# Mutating a nanobody against an NADPH-dependent F420 reductase

The target is NADPH-dependent F420 reductase from Arsenicicoccus: MKAWNAVGSGTFADRALPAGHPDRLAIPIAGDDPRAKEVAATLMDDSGFDAVDAGSIADSWRQQPGSPAYCTELTAAELPAALESAQRERLPKRRDFAAAILNERMEDPAAGLDSDYAVRLSRMIYM

The starting nanobody, numbered sequentially along its chain: QVQLQESGGGLVQAGGSLRLSCAASRSLSFNFAMNWYRQPPGMQRELVATITDDDITNYADSVKGRFTISRDRARNTVYLQMNSLKPEDTGVYYCNAALEGYYDSEYLQYWGQGTQVTVSS

Predicted starting complex, target first:
Amino acid sequence: MKAWNAVGSGTFADRALPAGHPDRLAIPIAGDDPRAKEVAATLMDDSGFDAVDAGSIADSWRQQPGSPAYCTELTAAELPAALESAQRERLPKRRDFAAAILNERMEDPAAGLDSDYAVRLSRMIYM
Amino acid sequence: QVQLQESGGGLVQAGGSLRLSCAASRSLSFNFAMNWYRQPPGMQRELVATITDDDITNYADSVKGRFTISRDRARNTVYLQMNSLKPEDTGVYYCNAALEGYYDSEYLQYWGQGTQVTVSS
């Protein structure tokens, strides 16, 4: 089951919101066991996030690095469209572009890599 | 350039303990997993332990219950406590940092120089 891969640890810590909040972020859950997905959804809700059913493990490529749903901080209203729009053949190149830019950011001693930078970059390249 | 430096290796008798340290030259708190690998003599490098940015740990079956990975975020240091050492634990131990989700990329991975661990019978 894939769940937390699409959200950075900084997003998790800083972005929790109560149920019903219009800006509450959503996390995609891909898996083949419906009971495990229900447990994961409950844990996400308890943690301040909505859960969106993202299909089977076979569909989980839609939330991998390079996809519109990865590290883009979307709500439950936005996330299904992002998952649907993913193009499997484009993920490796988009991931490699993002990785190169993030690496350059890490090499700059005057800068650093933070969640906001990564999210803005991901939105520009992956969406 | 991010640099990783291992220390704490040495010669120890079977049943003994060692604690390895890996100091990073800067903070790697944004979504980096820290890993310990080892390379036994004449063999390929193998993953021993992982600690994710969320402090979730995973271990190779051969070291479960004997090795513990931990980190001190204030010192940018990751540790590997190795107890009940066996001759088969002999090898060069490498610290590795990798950005989660980008393991296949040539970017955003960093390796230490390694530290020798020798466990005598």
């Amino acid at each position: 089951m894939k769940a937390w891969n699409a959200v950075g640890s900084g997003t998790f810590a800083d972005r929790a919101l109560p149920a019903g909040h219009p800006d509450r972020l959503a996390i995609p859950i891909a898996g083949d066991d419906p009971r495990a997905k229900e447990v994961a959804a409950t844990l996400m809700d308890d943690s301040g996030f909505d859960a969106v059913d993202a299909g089977s493990i076979a569909d989980s490529w839609r939330q991998q690095p390079g996809s519109p749903a990865y590290c883009t901080e979307l709500t439950a209203a936005e996330l299904p469209a992002a998952l649907e729009s993913a193009q499997r053949e484009r993920l490796p190149k988009r991931r490699d572009f993002a990785a190169a830019i993030l690496n350059e950011r890490m090499e700059d001693p005057a800068a650093g890599l933070d969640s906001d930078y990564a999210v803005r970059l991901s939105r520009m390249i992956y969406m | 350039q991010v640099q990783l430096q291992e220390s704490g290796g040495g010669l120890v008798q079977a049943g003994g303990s060692l604690r390895l340290s890996c100091a990073a030259s800067r903070s790697l708190s944004f979504n980096f997993a820290m890993n310990w690998y080892r390379q036994p003599p004449g063999m390929q490098r193998e993953l021993v332990a992982t600690i994710t940015d969320d402090d979730i740990t995973n271990y190779a079956d051969s070291v479960k219950g004997r090795f513990t990975i931990s980190r001190d975020r204030a010192r940018n240091t990751v540790y590997l406590q190795m107890n009940s050492l066996k001759p088969e634990d002999t090898g060069v131990y490498y610290c590795n940092a990798a950005l989660e989700g980008y393991y296949d990329s040539e970017y955003l991975q960093y390796w230490g120089q390694g530290t020798q661990v020798t466990v005598s019978s």

All structures and binding effects described here are computed predictions, not measurements.

1. The first step applies L28W/G101N/Y107S to the starting nanobody, and predicted affinity is lower. Before the mutations, Y107 in CDR3 rests against target helix residues A99, A100 and N103, while binder L28 and G101 only graze the surface. The variant cannot be placed reliably, so the cause is unclear. The starting sequence remains the working design.

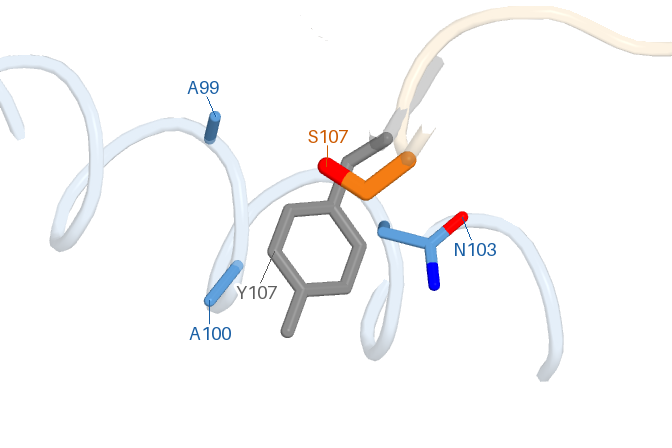
Y107S beside target A99, A100 and N103, with the old side chain gray, the new one orange and target residues blue. Dashes in these pictures mark polar contacts in a single prediction; some don't hold up in repeat predictions, and the text doesn't count them.

2. With N31F/D54N/Y102M, the modelled interaction gets much weaker. In CDR3, Y102 lies against target R95 and A99 and hydrogen-bonds to target Y126, whereas binder N31 and D54 make little or no contact. Methionine has neither ring nor hydroxyl, a plausible cost, although no dependable model of the variant confirms it.

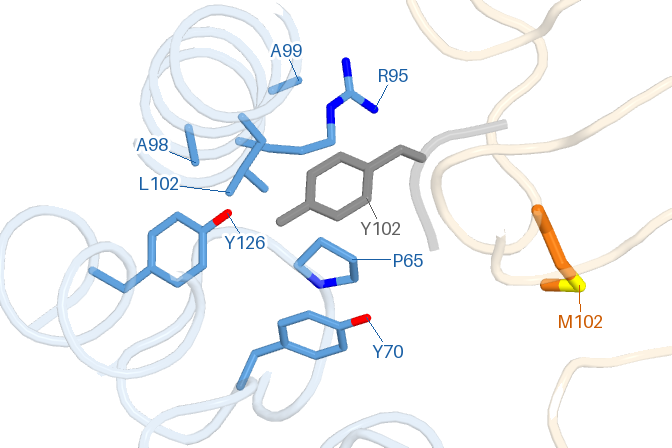
Y102M overlaid on the earlier pose, near target R95, A99 and Y126.

3. S29F/L108G is disfavored by the calculation. Binder S29 has no lasting contact, while L108 sits against target A99, L102 and N103 and bonds to N103 through its backbone. The variant's placement is uncertain, so added bulk in CDR1 and a glycine in this version of CDR3 are both possible causes.

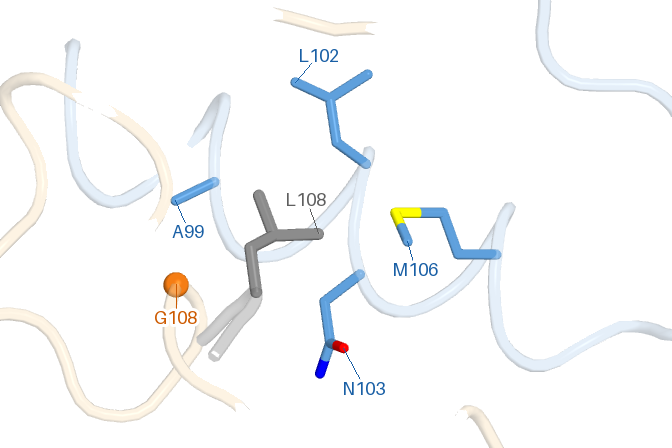
L108G beside target A99, L102, N103 and M106.

4. The D53Y/G101T/Y110F variant is predicted to bind far more weakly. In the working design, D53 in CDR2 hydrogen-bonds to target S9, and Y110 to target N103. The mutations replace the carboxylate, delete the hydroxyl and add a branched side chain near target P65 and Y70. Any of these could matter, and no reliable complex emerges.

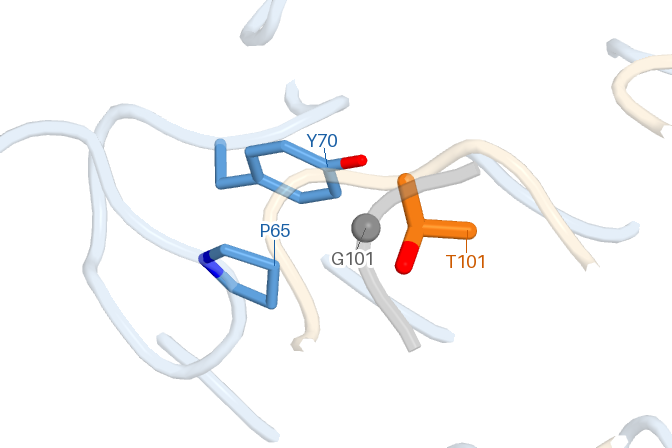
G101T overlaid on the earlier pose, near target P65 and Y70.

5. D54R/Y102F lowers predicted affinity. Binder D54 has no steady partner, but phenylalanine at 102 lacks the hydroxyl that bonds to target Y126. A ring alone may be insufficient there, though the second mutation and an uncertain binding geometry keep this tentative.

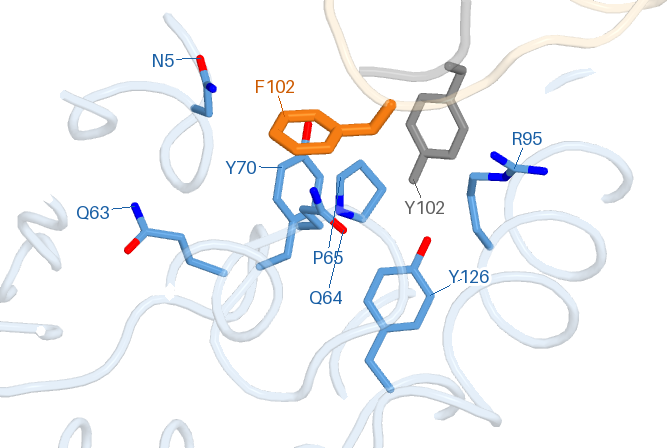
Y102F overlaid on the earlier pose, near target P65, Y70, R95 and Y126.

6. The calculation strongly disfavors R26W/F30Y. Both positions are in CDR1: R26 hydrogen-bonds to the target backbone at M106 and A111, and F30 nestles against target L113, D114, S115 and A118. Tryptophan cannot reproduce arginine's spread of hydrogen-bond donors, and tyrosine's hydroxyl may not fit. Without a trustworthy model of the variant, both explanations are inferences.

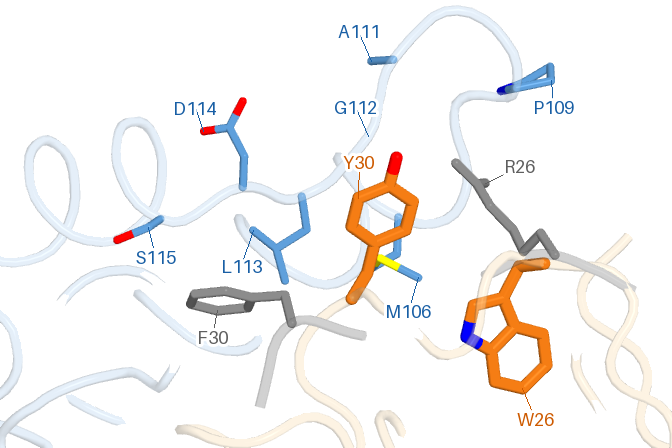
R26W/F30Y overlaid on the earlier pose, near target M106, A111, L113 and S115.

7. Y102W/Y107H gives a much lower predicted affinity. Both binder tyrosines lean on the target helix around A99, and their replacements yield no well-defined complex. Keeping a side chain aromatic does not preserve its shape or hydrogen bonding, and tryptophan may be too large for the site by target Y126.

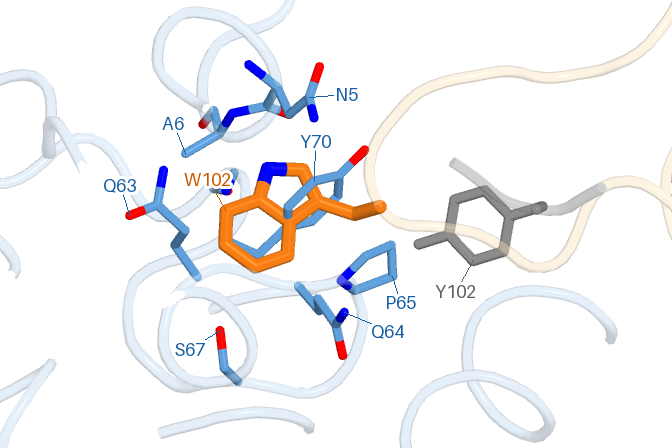
Y102W overlaid on the earlier pose, near target Q64, P65 and Y70.

8. After D104S/Y107W, the modelled interaction is far weaker. Serine cannot form the salt bridge that binder D104 makes with target R95, and tryptophan enlarges the side chain facing target A99, A100 and N103. Lost charge pairing or crowding could be responsible, but the new arrangement is too uncertain to tell.

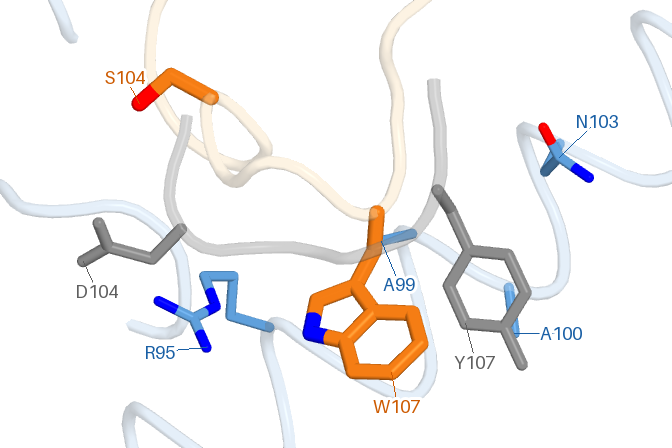
D104S/Y107W overlaid on the earlier pose, near target R95, A99, A100 and N103.

9. D53T/Y102H is predicted to bind more weakly. The original residues hydrogen-bond to target S9 and Y126, respectively. Both replacements are polar, but they may lack the reach or geometry for those bonds. The variant's own contacts cannot be assigned with confidence.

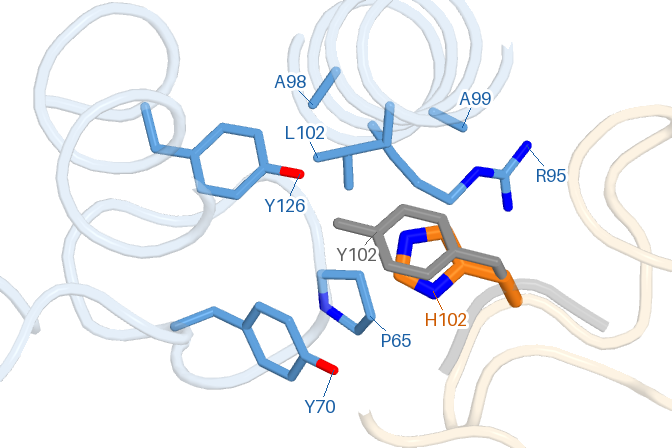
Y102H among target Y70, R95, A99, L102 and Y126.

10. D54R/I56S leaves predicted affinity about the same. Neither original CDR2 residue has a stable contact. The new arginine hydrogen-bonds to the backbone of target V7 without evident net benefit, and the working design stays unchanged. Tolerance of D54R here suggests that Y102F is the costly mutation in step 5.

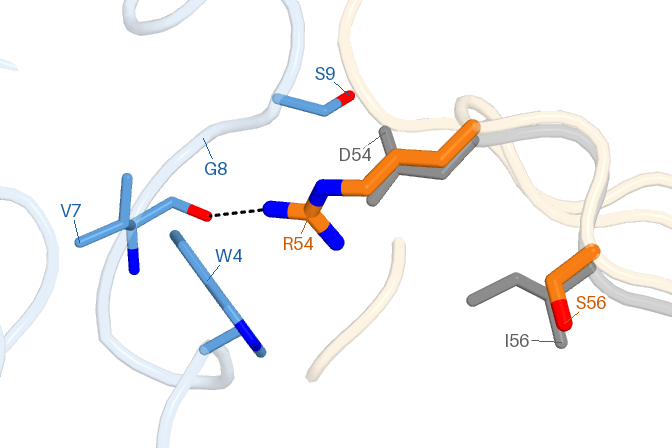
D54R/I56S with target W4, V7, G8 and S9.

11. With Y103E/Y107G, the modelled interaction gets stronger. Binder position 103 has no steady contact before or after. Position 107 gives up its ring packing and forms a backbone hydrogen bond to target N103, while binder L108 and Y110 lose their bonds to that residue. Binder L99 also comes to rest on target L113. Glycine may let CDR3 settle differently, though its effect is not isolated. Both mutations enter the working design.

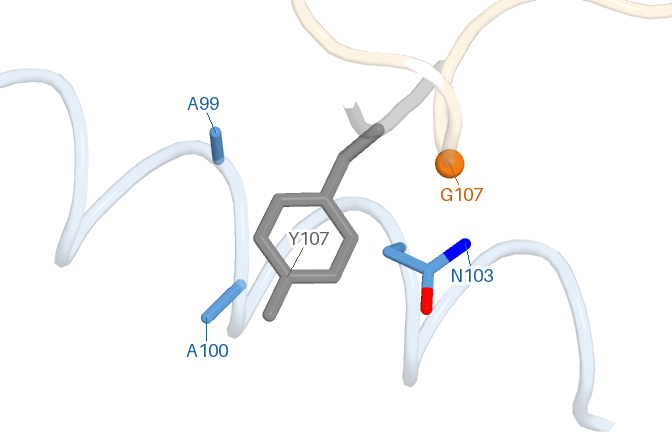
Y107G beside target A99, A100 and N103.

12. T52A/D104E/Q109R is favored by the calculation. In the working design, D104 now only brushes target R95. Glutamate, one methylene longer, restores the salt bridge, and framework V2 gains contact with target M106. Binder positions 52 and 109 have no persistent contacts in either form, so the extra reach is a likely but unproven explanation. All three mutations are carried forward.

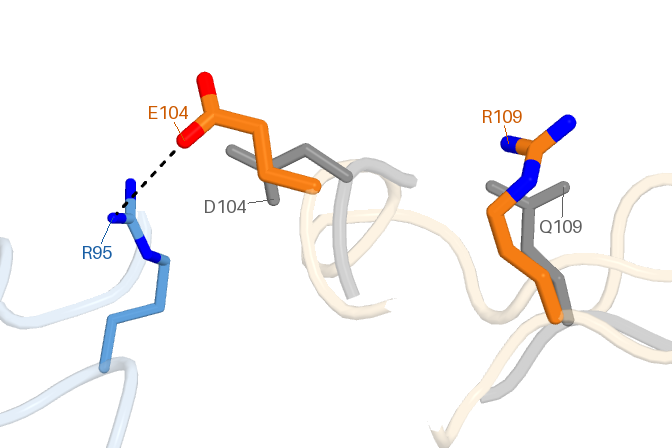
D104E/Q109R with target R95.

13. Predicted affinity for F30N/L99I/E104W is much lower. Binder N30 loses the phenylalanine's packing around target L113 and A118, and W104 trades the salt bridge for contact with target P65 and R95. I99 keeps target L113 and adds M106. The nanobody shifts, gaining contacts at target S9, Y70 and S115, but its V2 and F32 leave target M106 and its R26 loses a bond to the backbone of target D108. The new contacts apparently cannot replace the old, and the mutations are dropped.

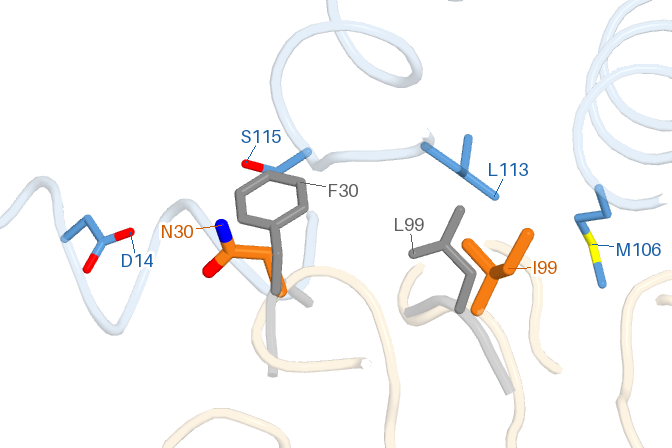
F30N/L99I near target D14, M106, L113 and S115, with the old binder overlaid on the new pose.

14. The E106P/L108G variant is predicted to bind more tightly. Binder position 106 goes from no steady contact to lightly touching target D96 and A99. Position 108 loses its packing, and binder L99 leaves target L113. In return, binder S105 hydrogen-bonds to target R95 and D96, and Y110 regains its bond to target N103. Rigid proline and flexible glycine may together reshape the loop, and both join the working design. L108G also appears in the disfavored step 3, so a combination's outcome need not apply to each member.

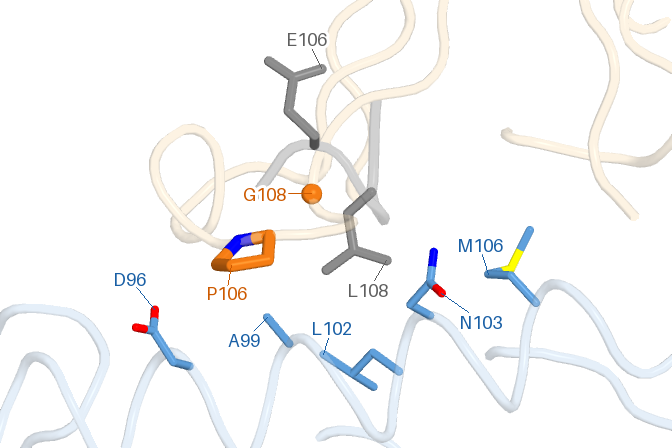
E106P/L108G beside target D96, A99, L102 and N103.

15. G107Q/Y110H weakens the modelled interaction. Binder Q107 keeps the backbone bond to target N103 and adds packing against target A99 and A100, but H110 scarcely reaches N103, the tyrosine's hydrogen-bond partner. The nanobody moves: its R26 swaps bonds to the target backbone at D108 and A111 for a salt bridge with target E107, its V2 leaves target M106, and its Y102 meets target P65. The losses seem to outweigh the gains, and the working design is kept.

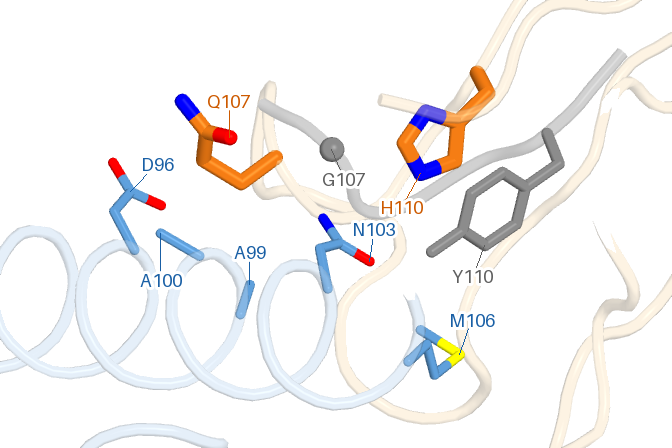
G107Q/Y110H beside target A99, A100 and N103.

16. F30I/G101R is heavily disfavored by the calculation. Isoleucine replaces the flat ring lying against target L113, D114, S115 and A118. Arginine adds bulk and positive charge where glycine skims target P65, Y70 and the positively charged R95. Poor packing, crowding or repulsion could each contribute, but no credible bound structure is available to distinguish them.

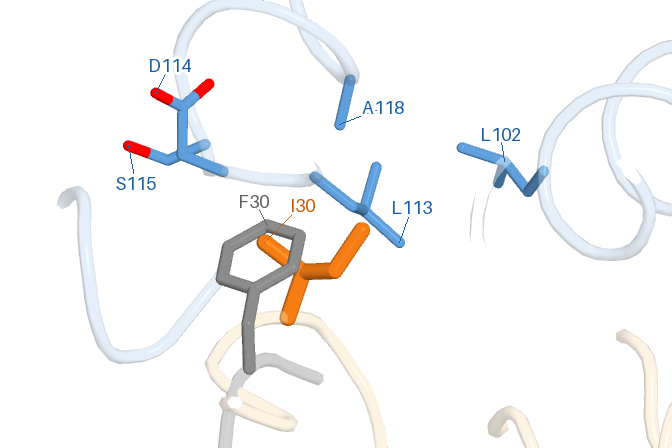
F30I beside target L113, D114, S115 and A118.

The best design comes from step 14 and carries T52A/Y103E/D104E/E106P/Y107G/L108G/Q109R. Its predicted affinity is far higher than the starting nanobody's, and its interface is modelled with moderate confidence.

Final sequence: QVQLQESGGGLVQAGGSLRLSCAASRSLSFNFAMNWYRQPPGMQRELVATIADDDITNYADSVKGRFTISRDRARNTVYLQMNSLKPEDTGVYYCNAALEGYEESPGGRYWGQGTQVTVSS

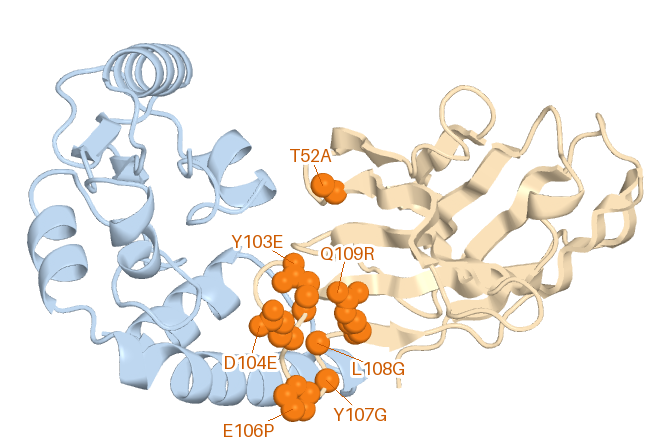
The final complex, with the target pale blue, the binder pale orange and side chains that differ from the start as orange spheres.

Against this target, the predictions favor keeping two aromatic anchors: binder F30 against target L113, D114, S115 and A118, and binder Y102, with its ring among target Y70, R95, A98, A99 and L102 and its hydroxyl bonded to Y126. Every variant that replaces either is disfavored, although each carries other mutations too. The favored design also retains R26 for hydrogen bonds to the target backbone, hydrophobic V2 and F32 on target M106, L99 on target L102, and D53 bonded to target S9.

Along the target helix from R95 to N103, the calculation prefers well-placed polar groups to bulk. Binder E104 pairs with target R95, S105 bonds to target R95 and D96, and Y110 and the G107 backbone bond to target N103. Proline at 106 and glycines at 107 and 108 appear to support that arrangement. The predictions argue against enlarging binder G101, removing the negative charge at 104, or adding packing at the expense of these established contacts.